Client: What is the target, and how does the starting design sit on it?

Consultant: The target is a RelE/StbE family mRNA interferase toxin from Candidatus Uhrbacteria, and the binder is a nanobody. All structures and binding outcomes here are computed, not measured.

Client: These are the sequences, numbered sequentially along each chain, without antibody numbering.

Target: MMSVLQFTQHALNDLEVIPKNIAQRIVLKLEFYLSTNNPMRFAKALSGPLQGFSRFRIGDYRVIFEQNASGKIVIYTILRIKHRREIYE

Starting design: QVQLVESGGGVVQAGGSLRLSCAASGSISRLSVSAWYRQAPGNVRRLVAAIDNGLDDTNYEDSVRGRFTISRDNAENTVSLQMNSLKPEDTAIYYCNVRQVRSFNRPSIQSWGQGTQVTVSS

Co-folded model of the target and the binder:
């Protein structure tokens, strides 16, 4: 099973306002999770308005995504990348 | 992008040890993950161990934790898997893999080795 990472335009925009070294570490950690046999072990399901989506926690950031299978490929689509302080605001 | 060549496989008795090495043809960026996967007959390829080349964080499959150690040698441009206390269920083809991060709007590059056979007999 091959895992593929992709980003929505919103997620790319979120990355642009994050300092580059931090954004690089976030993406590296996502690839690290995708290298594992079950990346969903690192995720939590979301509720309320985001029901049906999941999130990874990477440092002070929350990475909101959805997972879809297409044949032998599992696609992890990153929807948003938000700092934990933004969640309270 | 990089070529990966595994070595160190072979036949070993249960309880024995082997050390696998994976040599890369070129420099491996710190923005990458190096890993060992294995595939037993009739099964899918599964992660054994991974190392984050930027921060040296590691992850192991539960069945090998405490017995296997992944390590990276930047001077030798190699990634190794020390396998101790080998069991017959560790029998598989072992593959080296590197995932390299590029720009954020492009997929990472994955490189795979050809595989090396490990056979553990009782």
């Amino acid at each position: 099973m091959m895992s593929v990472l992709q980003f929505t335009q919103h997620a790319l925009n979120d990355l642009e306002v994050i300092p580059k070294n931090i954004a690089q570490r976030i993406v590296l950690k996502l690839e690290f999770y995708l290298s594992t046999n079950n990346p969903m072990r690192f995720a939590k399901a979301l509720s309320g308005p985001l029901q049906g989506f999941s999130r990874f926690r990477i440092g002070d950031y929350r990475v909101i995504f959805e997972q879809n299978a297409s044949g032998k490929i599992v696609i992890y689509t990153i929807l948003r990348i938000k700092h934990r302080r933004e969640i309270y605001e | 992008q990089v070529q990966l060549v595994e070595s160190g496989g072979g036949v070993v008795q249960a309880g024995g040890s082997l050390r696998l090495s994976c040599a890369a043809s070129g420099s491996i960026s710190r923005l990458s993950v190096s890993a060992w996967y294995r595939q037993a007959p009739g099964n899918v390829r599964r992660l054994v161990a991974a190392i984050d080349n930027g921060l040296d964080d590691t992850n192991y499959e539960d069945s090998v934790r405490g017995r296997f150690t992944i390590s990276r040698d930047n001077a030798e441009n190699t990634v190794s898997l020390q396998m101790n206390s080998l069991k017959p269920e560790d029998t598989a083809i072992y593959y080296c893999n590197v995932r390299q991060v590029r720009s954020f709007n492009r997929p990472s590059i994955q490189s795979w080795g050809q595989g090396t056979q490990v056979t553990v007999s009782s």

Consultant: The nanobody lies along a target helix. Its Val33, Ala50, Asp52 and Asn59 surround the target's Phe32, while CDR3 covers the target's Val27 and Leu28 and makes polar contacts with Glu31. Framework residues meet the target's Ser35 to Asn37. This is our first template, the best design so far, on which each round builds.

Client: The first round puts histidine in place of Leu55, which grazes the target's Arg25, and asparagine in place of Ser108, which hydrogen-bonds to the target's Glu31.

Consultant: Predicted binding is much weaker, so the template stays. No reliable pose emerges, leaving the cause uncertain, though asparagine may not fit where the small hydroxyl does.

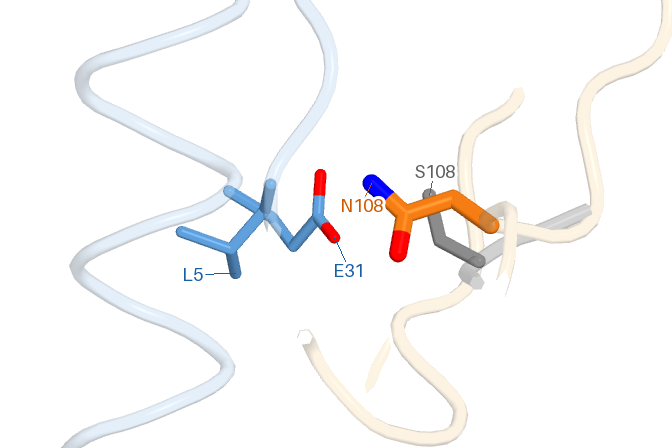
Asparagine in place of Ser108, overlaid on the earlier pose near target Leu5 and Glu31, with the old side chain gray, the new orange and target residues blue. Throughout, dashed lines are the polar contacts of just the one model drawn; a bond that most other predictions lack is treated as absent in the text.

Client: What about alanine in place of Gly54 and tyrosine in place of Asp57? The glycine skims the target's Leu28; the aspartate forms a salt bridge with the target's Lys29.

Consultant: The pair is predicted to destabilize the complex greatly and is dropped. There is no trustworthy pose, but tyrosine lacks the charge for that bridge.

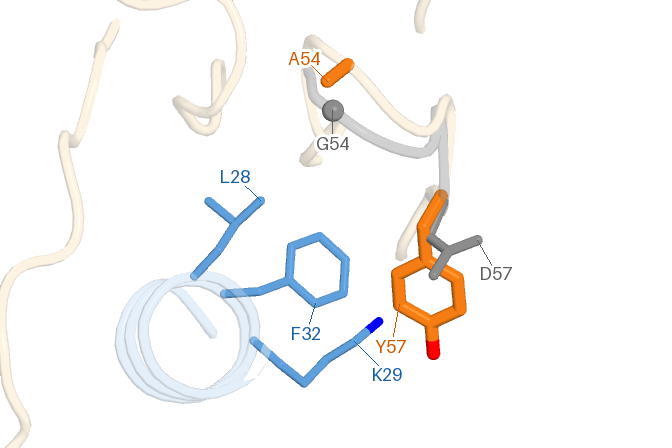
Tyrosine in place of Asp57 and alanine in place of Gly54, overlaid on the earlier pose near target Leu28, Lys29 and Phe32.

Client: And serine in place of Val33, which rests against the target's Phe32, with glutamate in place of Gly54, beside the target's Leu28?

Consultant: We keep the template, since predicted binding is far weaker. The docking is uncertain; both mutations may put polar groups against an oily surface.

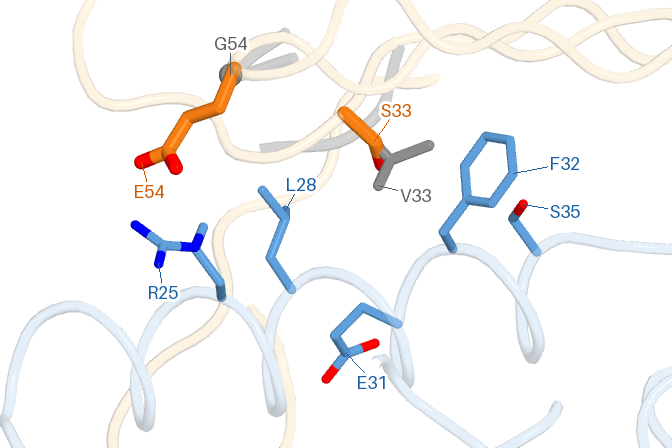
Serine in place of Val33 and glutamate in place of Gly54, overlaid on the earlier pose near target Leu28 and Phe32.

Client: Next is aspartate in place of Ser32 and serine in place of Thr58. The old residues only brush the target's Leu28 and Phe32, respectively.

Consultant: Predicted binding is much weaker, and neither is kept. No dependable pose results, and such light contacts don't explain the loss.

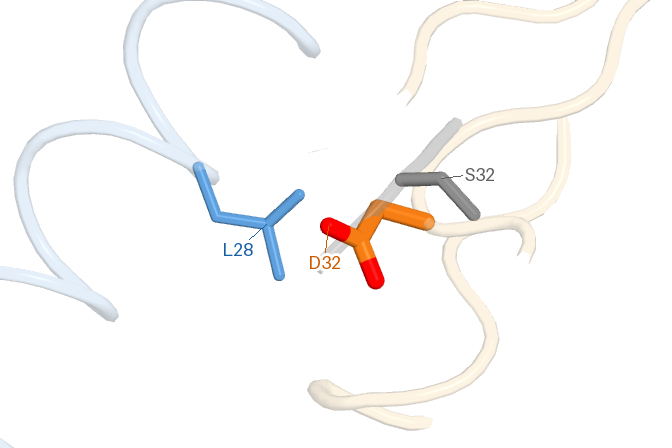
Aspartate in place of Ser32, overlaid on the earlier pose near target Leu28.

Client: How about isoleucine in place of Arg30, which skims the target's Leu28, and phenylalanine in place of Asp52, which lies against the target's Leu28 and Phe32?

Consultant: These are predicted to destabilize the complex severely, so the template holds. With no clear pose, crowding by the new ring is only a guess.

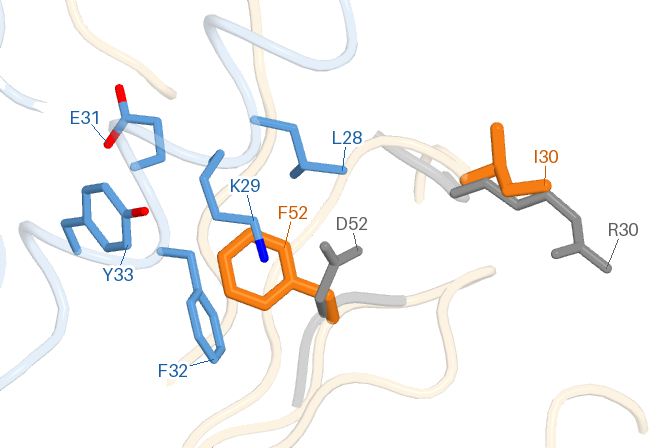
Phenylalanine in place of Asp52 and isoleucine in place of Arg30, overlaid on the earlier pose near target Leu28 and Phe32.

Client: Now leucine in place of Asp57 and isoleucine in place of Ser108, the partners of the target's Lys29 and Glu31.

Consultant: Predicted binding is far weaker, and both are discarded. The binder cannot be placed reliably, perhaps because hydrocarbon side chains leave those target charges unsatisfied.

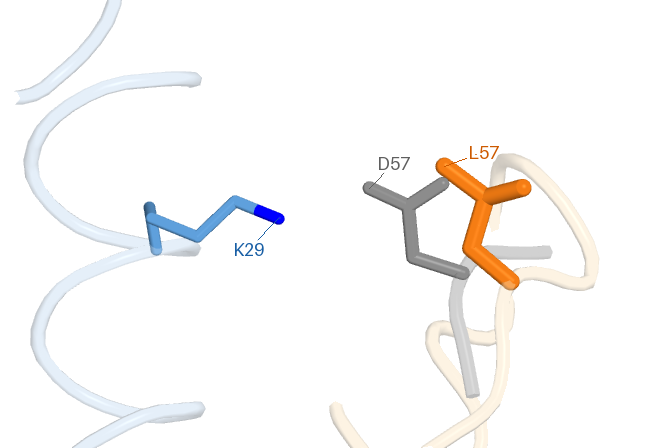
Leucine in place of Asp57, overlaid on the earlier pose near target Lys29.

Client: What of valine in place of Leu55, at the edge of the target's Arg25, with aspartate in place of Ser108, hydrogen-bonded to the target's Glu31?

Consultant: The template stays, as this is predicted to destabilize the complex sharply. No pose is convincing, though aspartate could repel that glutamate.

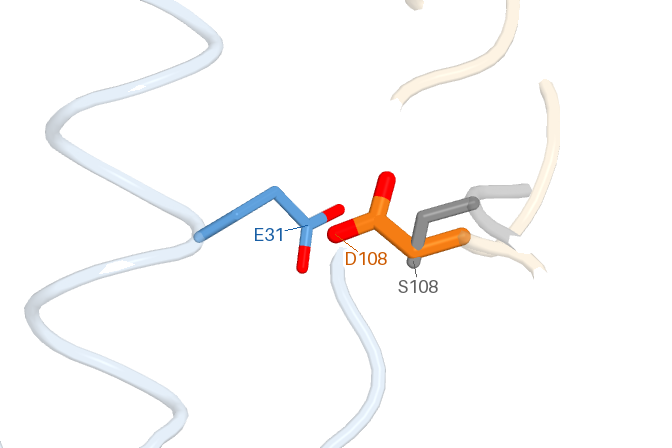
Aspartate in place of Ser108, overlaid on the earlier pose near target Glu31.

Client: Then leucine in place of Ser32, which brushes the target's Leu28, and isoleucine in place of Val33, against the target's Phe32.

Consultant: Predicted binding is stronger, making this the template. The pose shifts, and Ile33 reaches the target's Leu28, Lys29 and Phe32, while Leu32 stays peripheral. The binder's Asp52 trades its packing for salt bridges with the target's Arg25 and Lys29, and its Tyr37 loses a hydrogen bond to the target's Ser35 backbone. Broader hydrophobic coverage may help, though the mutations aren't tested separately.

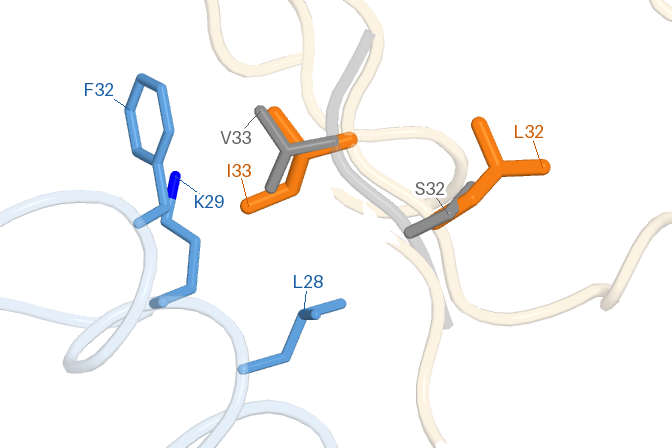
Isoleucine in place of Val33 and leucine in place of Ser32 near target Leu28, Lys29 and Phe32, with the old binder overlaid on the new pose.

Client: What about asparagine in place of Phe104, now against the target's Lys20 and Gln24, and aspartate in place of Ser108, whose side chain and backbone both hydrogen-bond to the target's Glu31?

Consultant: Predicted binding is weaker, so we keep neither. Asn104 hardly reaches those partners. Asp108 touches the target's Leu28 and Glu31 without the hydrogen bonds, bringing like charges together. Lost packing and repulsion could both contribute.

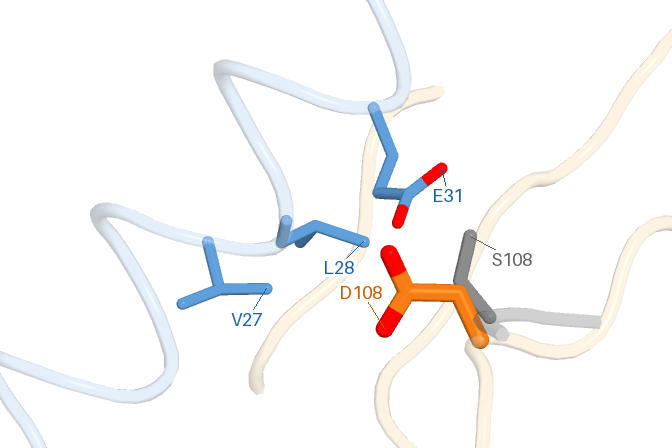
Aspartate in place of Ser108 near target Val27, Leu28 and Glu31.

Client: And serine in place of Leu32, which grazes the target's Leu28, with isoleucine in place of Thr58, which has no steady target contact?

Consultant: This is predicted to stabilize the complex and becomes the template. The restored Ser32 also just grazes, and Ile58 makes no lasting contact. The binder's Arg30 gains a backbone hydrogen bond to the target's Arg25, which the binder's Leu31 now touches too. The benefit may be indirect, through loop positioning.

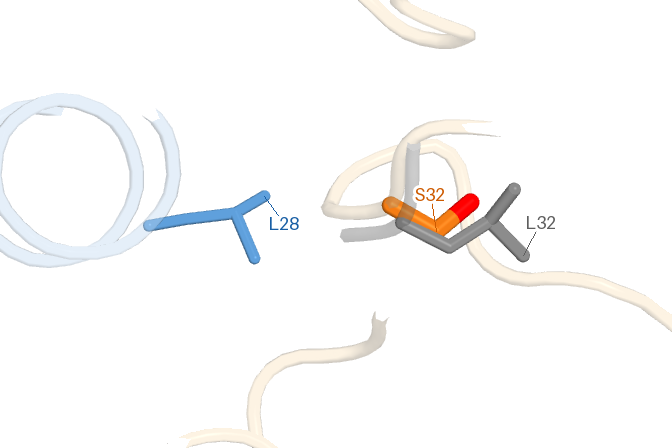
Serine in place of Leu32 near target Leu28.

Client: Next, glutamine in place of Asn59, now against the target's Phe42, and isoleucine in place of Val101, against the target's Gln24 and Leu28.

Consultant: Predicted binding is much weaker; the template stands. Gln59 keeps its partner, Ile101 loses the target's Leu28, and the binder's Phe104 settles against the target's Gln24. These small differences don't explain so large a drop.

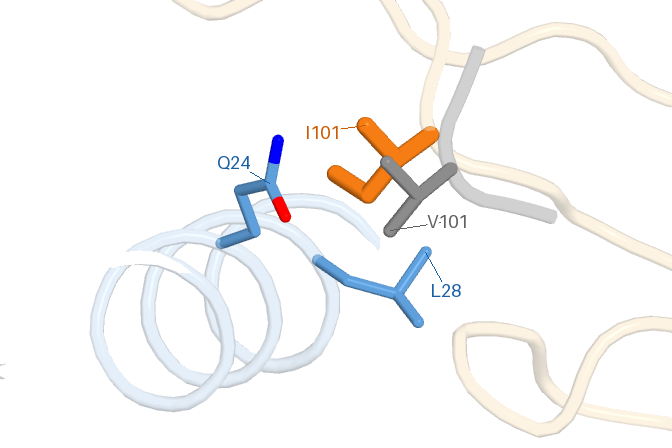
Isoleucine in place of Val101 near target Gln24 and Leu28.

Client: How about tryptophan in place of Phe104, which now skims the target's Lys20 and Gln24, and glycine in place of Ser108, doubly hydrogen-bonded to the target's Glu31?

Consultant: They are predicted to destabilize the complex greatly and are set aside. Trp104 lies against the target's Leu12, and Gly108 keeps only the backbone bond. Losing the hydroxyl may matter, as may the larger ring.

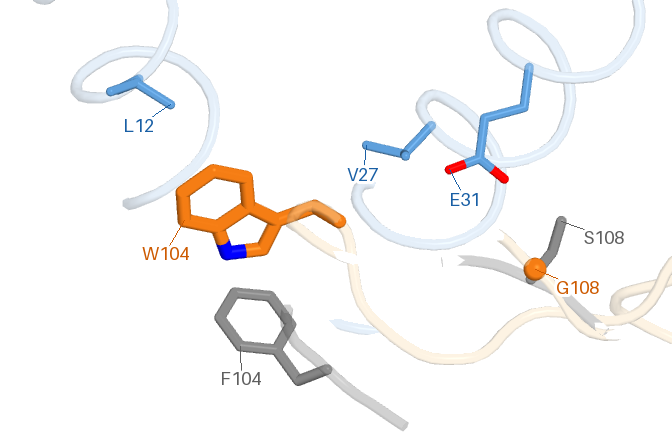
Tryptophan in place of Phe104 and glycine in place of Ser108 near target Leu12, Val27 and Glu31, with the old binder overlaid on the new pose.

Client: Now tryptophan in place of Ala50, against the target's Phe32, and isoleucine in place of Arg106, which brushes the target's Glu31.

Consultant: With predicted binding far weaker, the template remains. Trp50 touches the target's Phe32 and Phe42, but the binder's Asn59 loses the latter, suggesting crowding. Ile106 still brushes the glutamate, without a complementary charge.

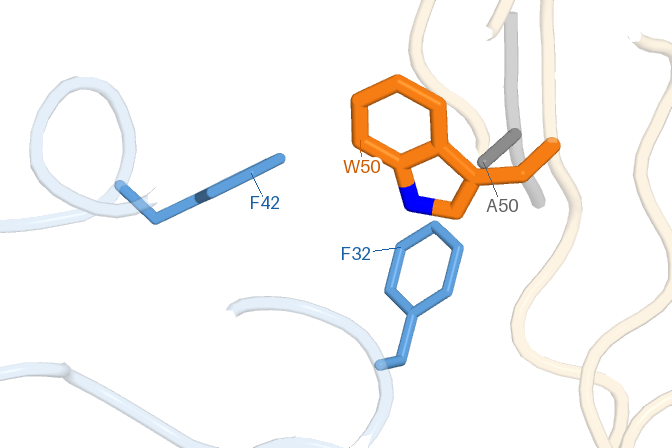
Tryptophan in place of Ala50 near target Phe32 and Phe42.

Client: What about asparagine in place of Asp52, salt-bridged to the target's Arg25 and Lys29, with isoleucine in place of Val101, against the target's Gln24 and Leu28?

Consultant: The pair is predicted to stabilize the complex, giving a new template. The pose shifts: Asn52 meets the target's Phe32, and Ile101 spans the target's Val27, Leu28 and Glu31. The binder's Tyr37 regains its hydrogen bond, while its Arg30 and Leu31 leave the target's Arg25. Ile101 fared poorly alongside Gln59, so its value may depend on the pose, which neutralizing position 52 could change.

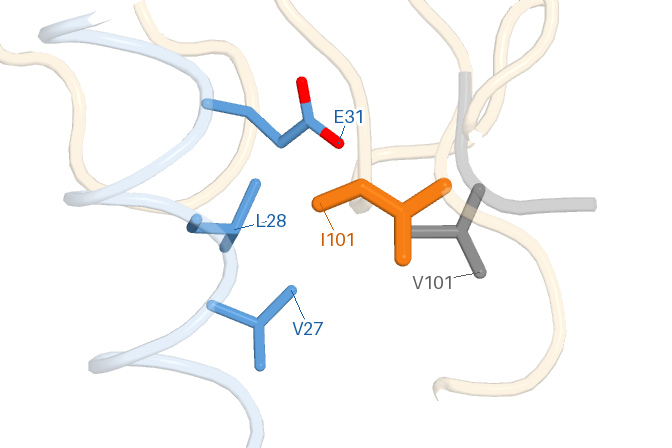
Isoleucine in place of Val101 near target Val27, Leu28 and Glu31, with the old binder overlaid on the new pose.

Client: Then tyrosine in place of Asp57, which bridges to the target's Lys29 and touches its Phe32, and leucine in place of Pro107, which skims the target's Val4 and Leu5.

Consultant: Predicted binding is much weaker, so neither carries forward. Tyr57 touches both partners without the salt bridge, and Leu107 has no steady contact. The binder's Leu31, Asn52 and Leu55 each lose a contact. The missing charge or a loosened CDR3 could be responsible.

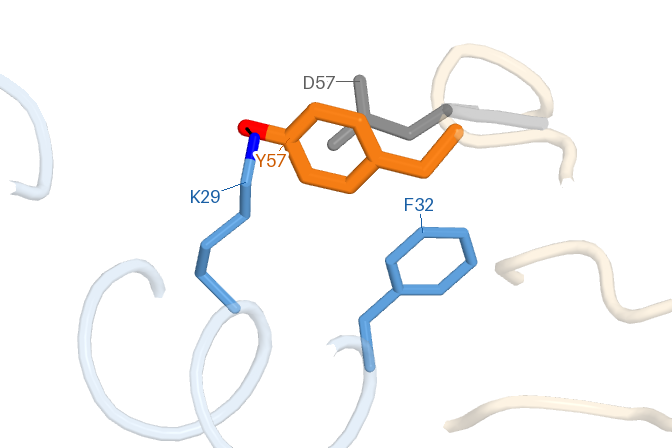
Tyrosine in place of Asp57 near target Lys29 and Phe32.

Client: And tyrosine in place of Phe104, now against the target's Leu15, Ala23, Gln24 and Val27, with serine in place of Asn105, against the target's Leu12?

Consultant: Predicted binding is stronger, and this becomes the template. Tyr104 sits against the target's Phe7, Leu15 and Val27, while Ser105 only grazes its Leu12. The ring may be better seated, perhaps helped by its smaller neighbor, outweighing a lost salt bridge between the binder's Asp62 and the target's Arg41.

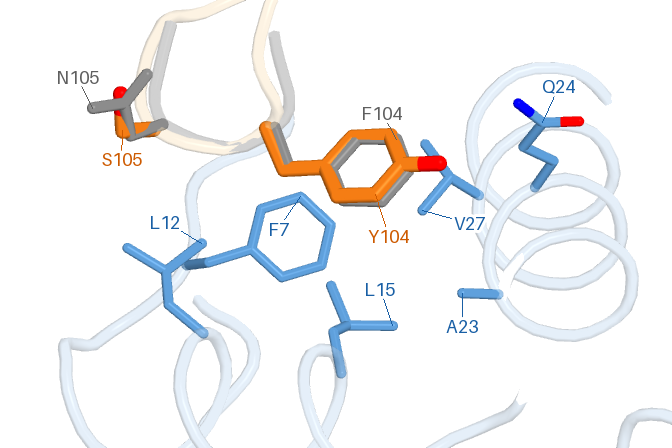
Tyrosine in place of Phe104 and serine in place of Asn105 near target Phe7, Leu12, Leu15 and Val27.

Client: What of glutamate in place of Asp57, partner of the target's Lys29 and Phe32, and tyrosine in place of Ile101, across the target's Val27, Leu28 and Glu31?

Consultant: This is predicted to destabilize the complex markedly, and the template stays. Glu57 preserves the salt bridge, but Tyr101 retains only the target's Val27, and the binder's Tyr104 slips from the target's Phe7 to Leu12. Poor fit of the new ring is a plausible cause, though the longer acid could contribute.

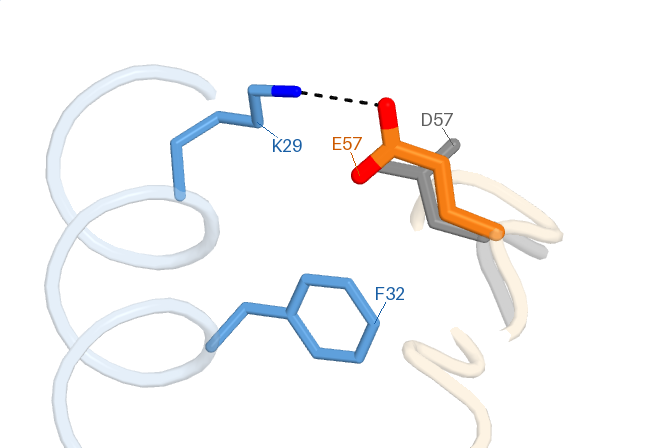
Glutamate in place of Asp57 near target Lys29 and Phe32.

Client: Which design is best overall?

Consultant: The current template, carrying Ile33, Asn52, Ile58, Ile101, Tyr104 and Ser105. Its predicted binding is far stronger than the starting design's, and its interface is modelled with confidence.

Final design: QVQLVESGGGVVQAGGSLRLSCAASGSISRLSISAWYRQAPGNVRRLVAAINNGLDDINYEDSVRGRFTISRDNAENTVSLQMNSLKPEDTAIYYCNVRQIRSYSRPSIQSWGQGTQVTVSS

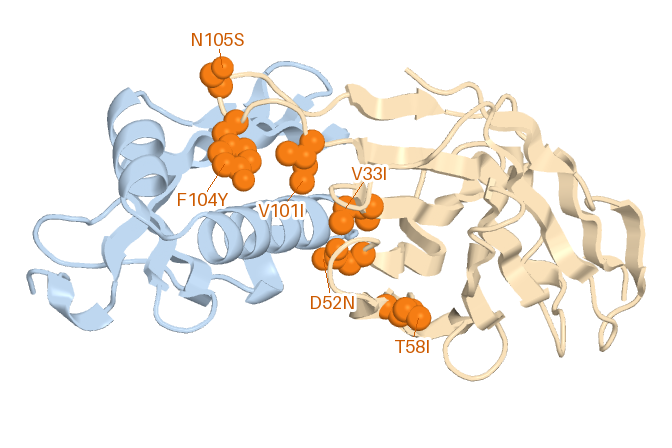
The whole final complex, with the target pale blue, the binder pale orange and side chains that differ from the start as orange spheres.

Client: So what does this target want from a binder?

Consultant: The predictions favor close, moderately sized packing along the target's helix. Around the target's Phe32, that means the binder's Ile33, a small Ala50, and neutral Asn52 and Asn59. The binder's Ile101 covers the target's Val27 and Leu28, and its Tyr104 reaches the target's Phe7 and Leu15.

They also favor complementary polar partners: the binder's Asp57 for the target's Lys29, and its Arg99 and Ser108 for the target's Glu31. The binder's Tyr37 and Leu47 add hydrogen bonds at the target's Ser35 and Asn37.

Every variant replacing the binder's Asp57 or Ser108 has weaker predicted binding. The predictions also disfavor an added acid beside the target's Glu31, and bulky rings at binder positions 50, 52 and 101. Since mutations always come in pairs, these preferences remain inferences.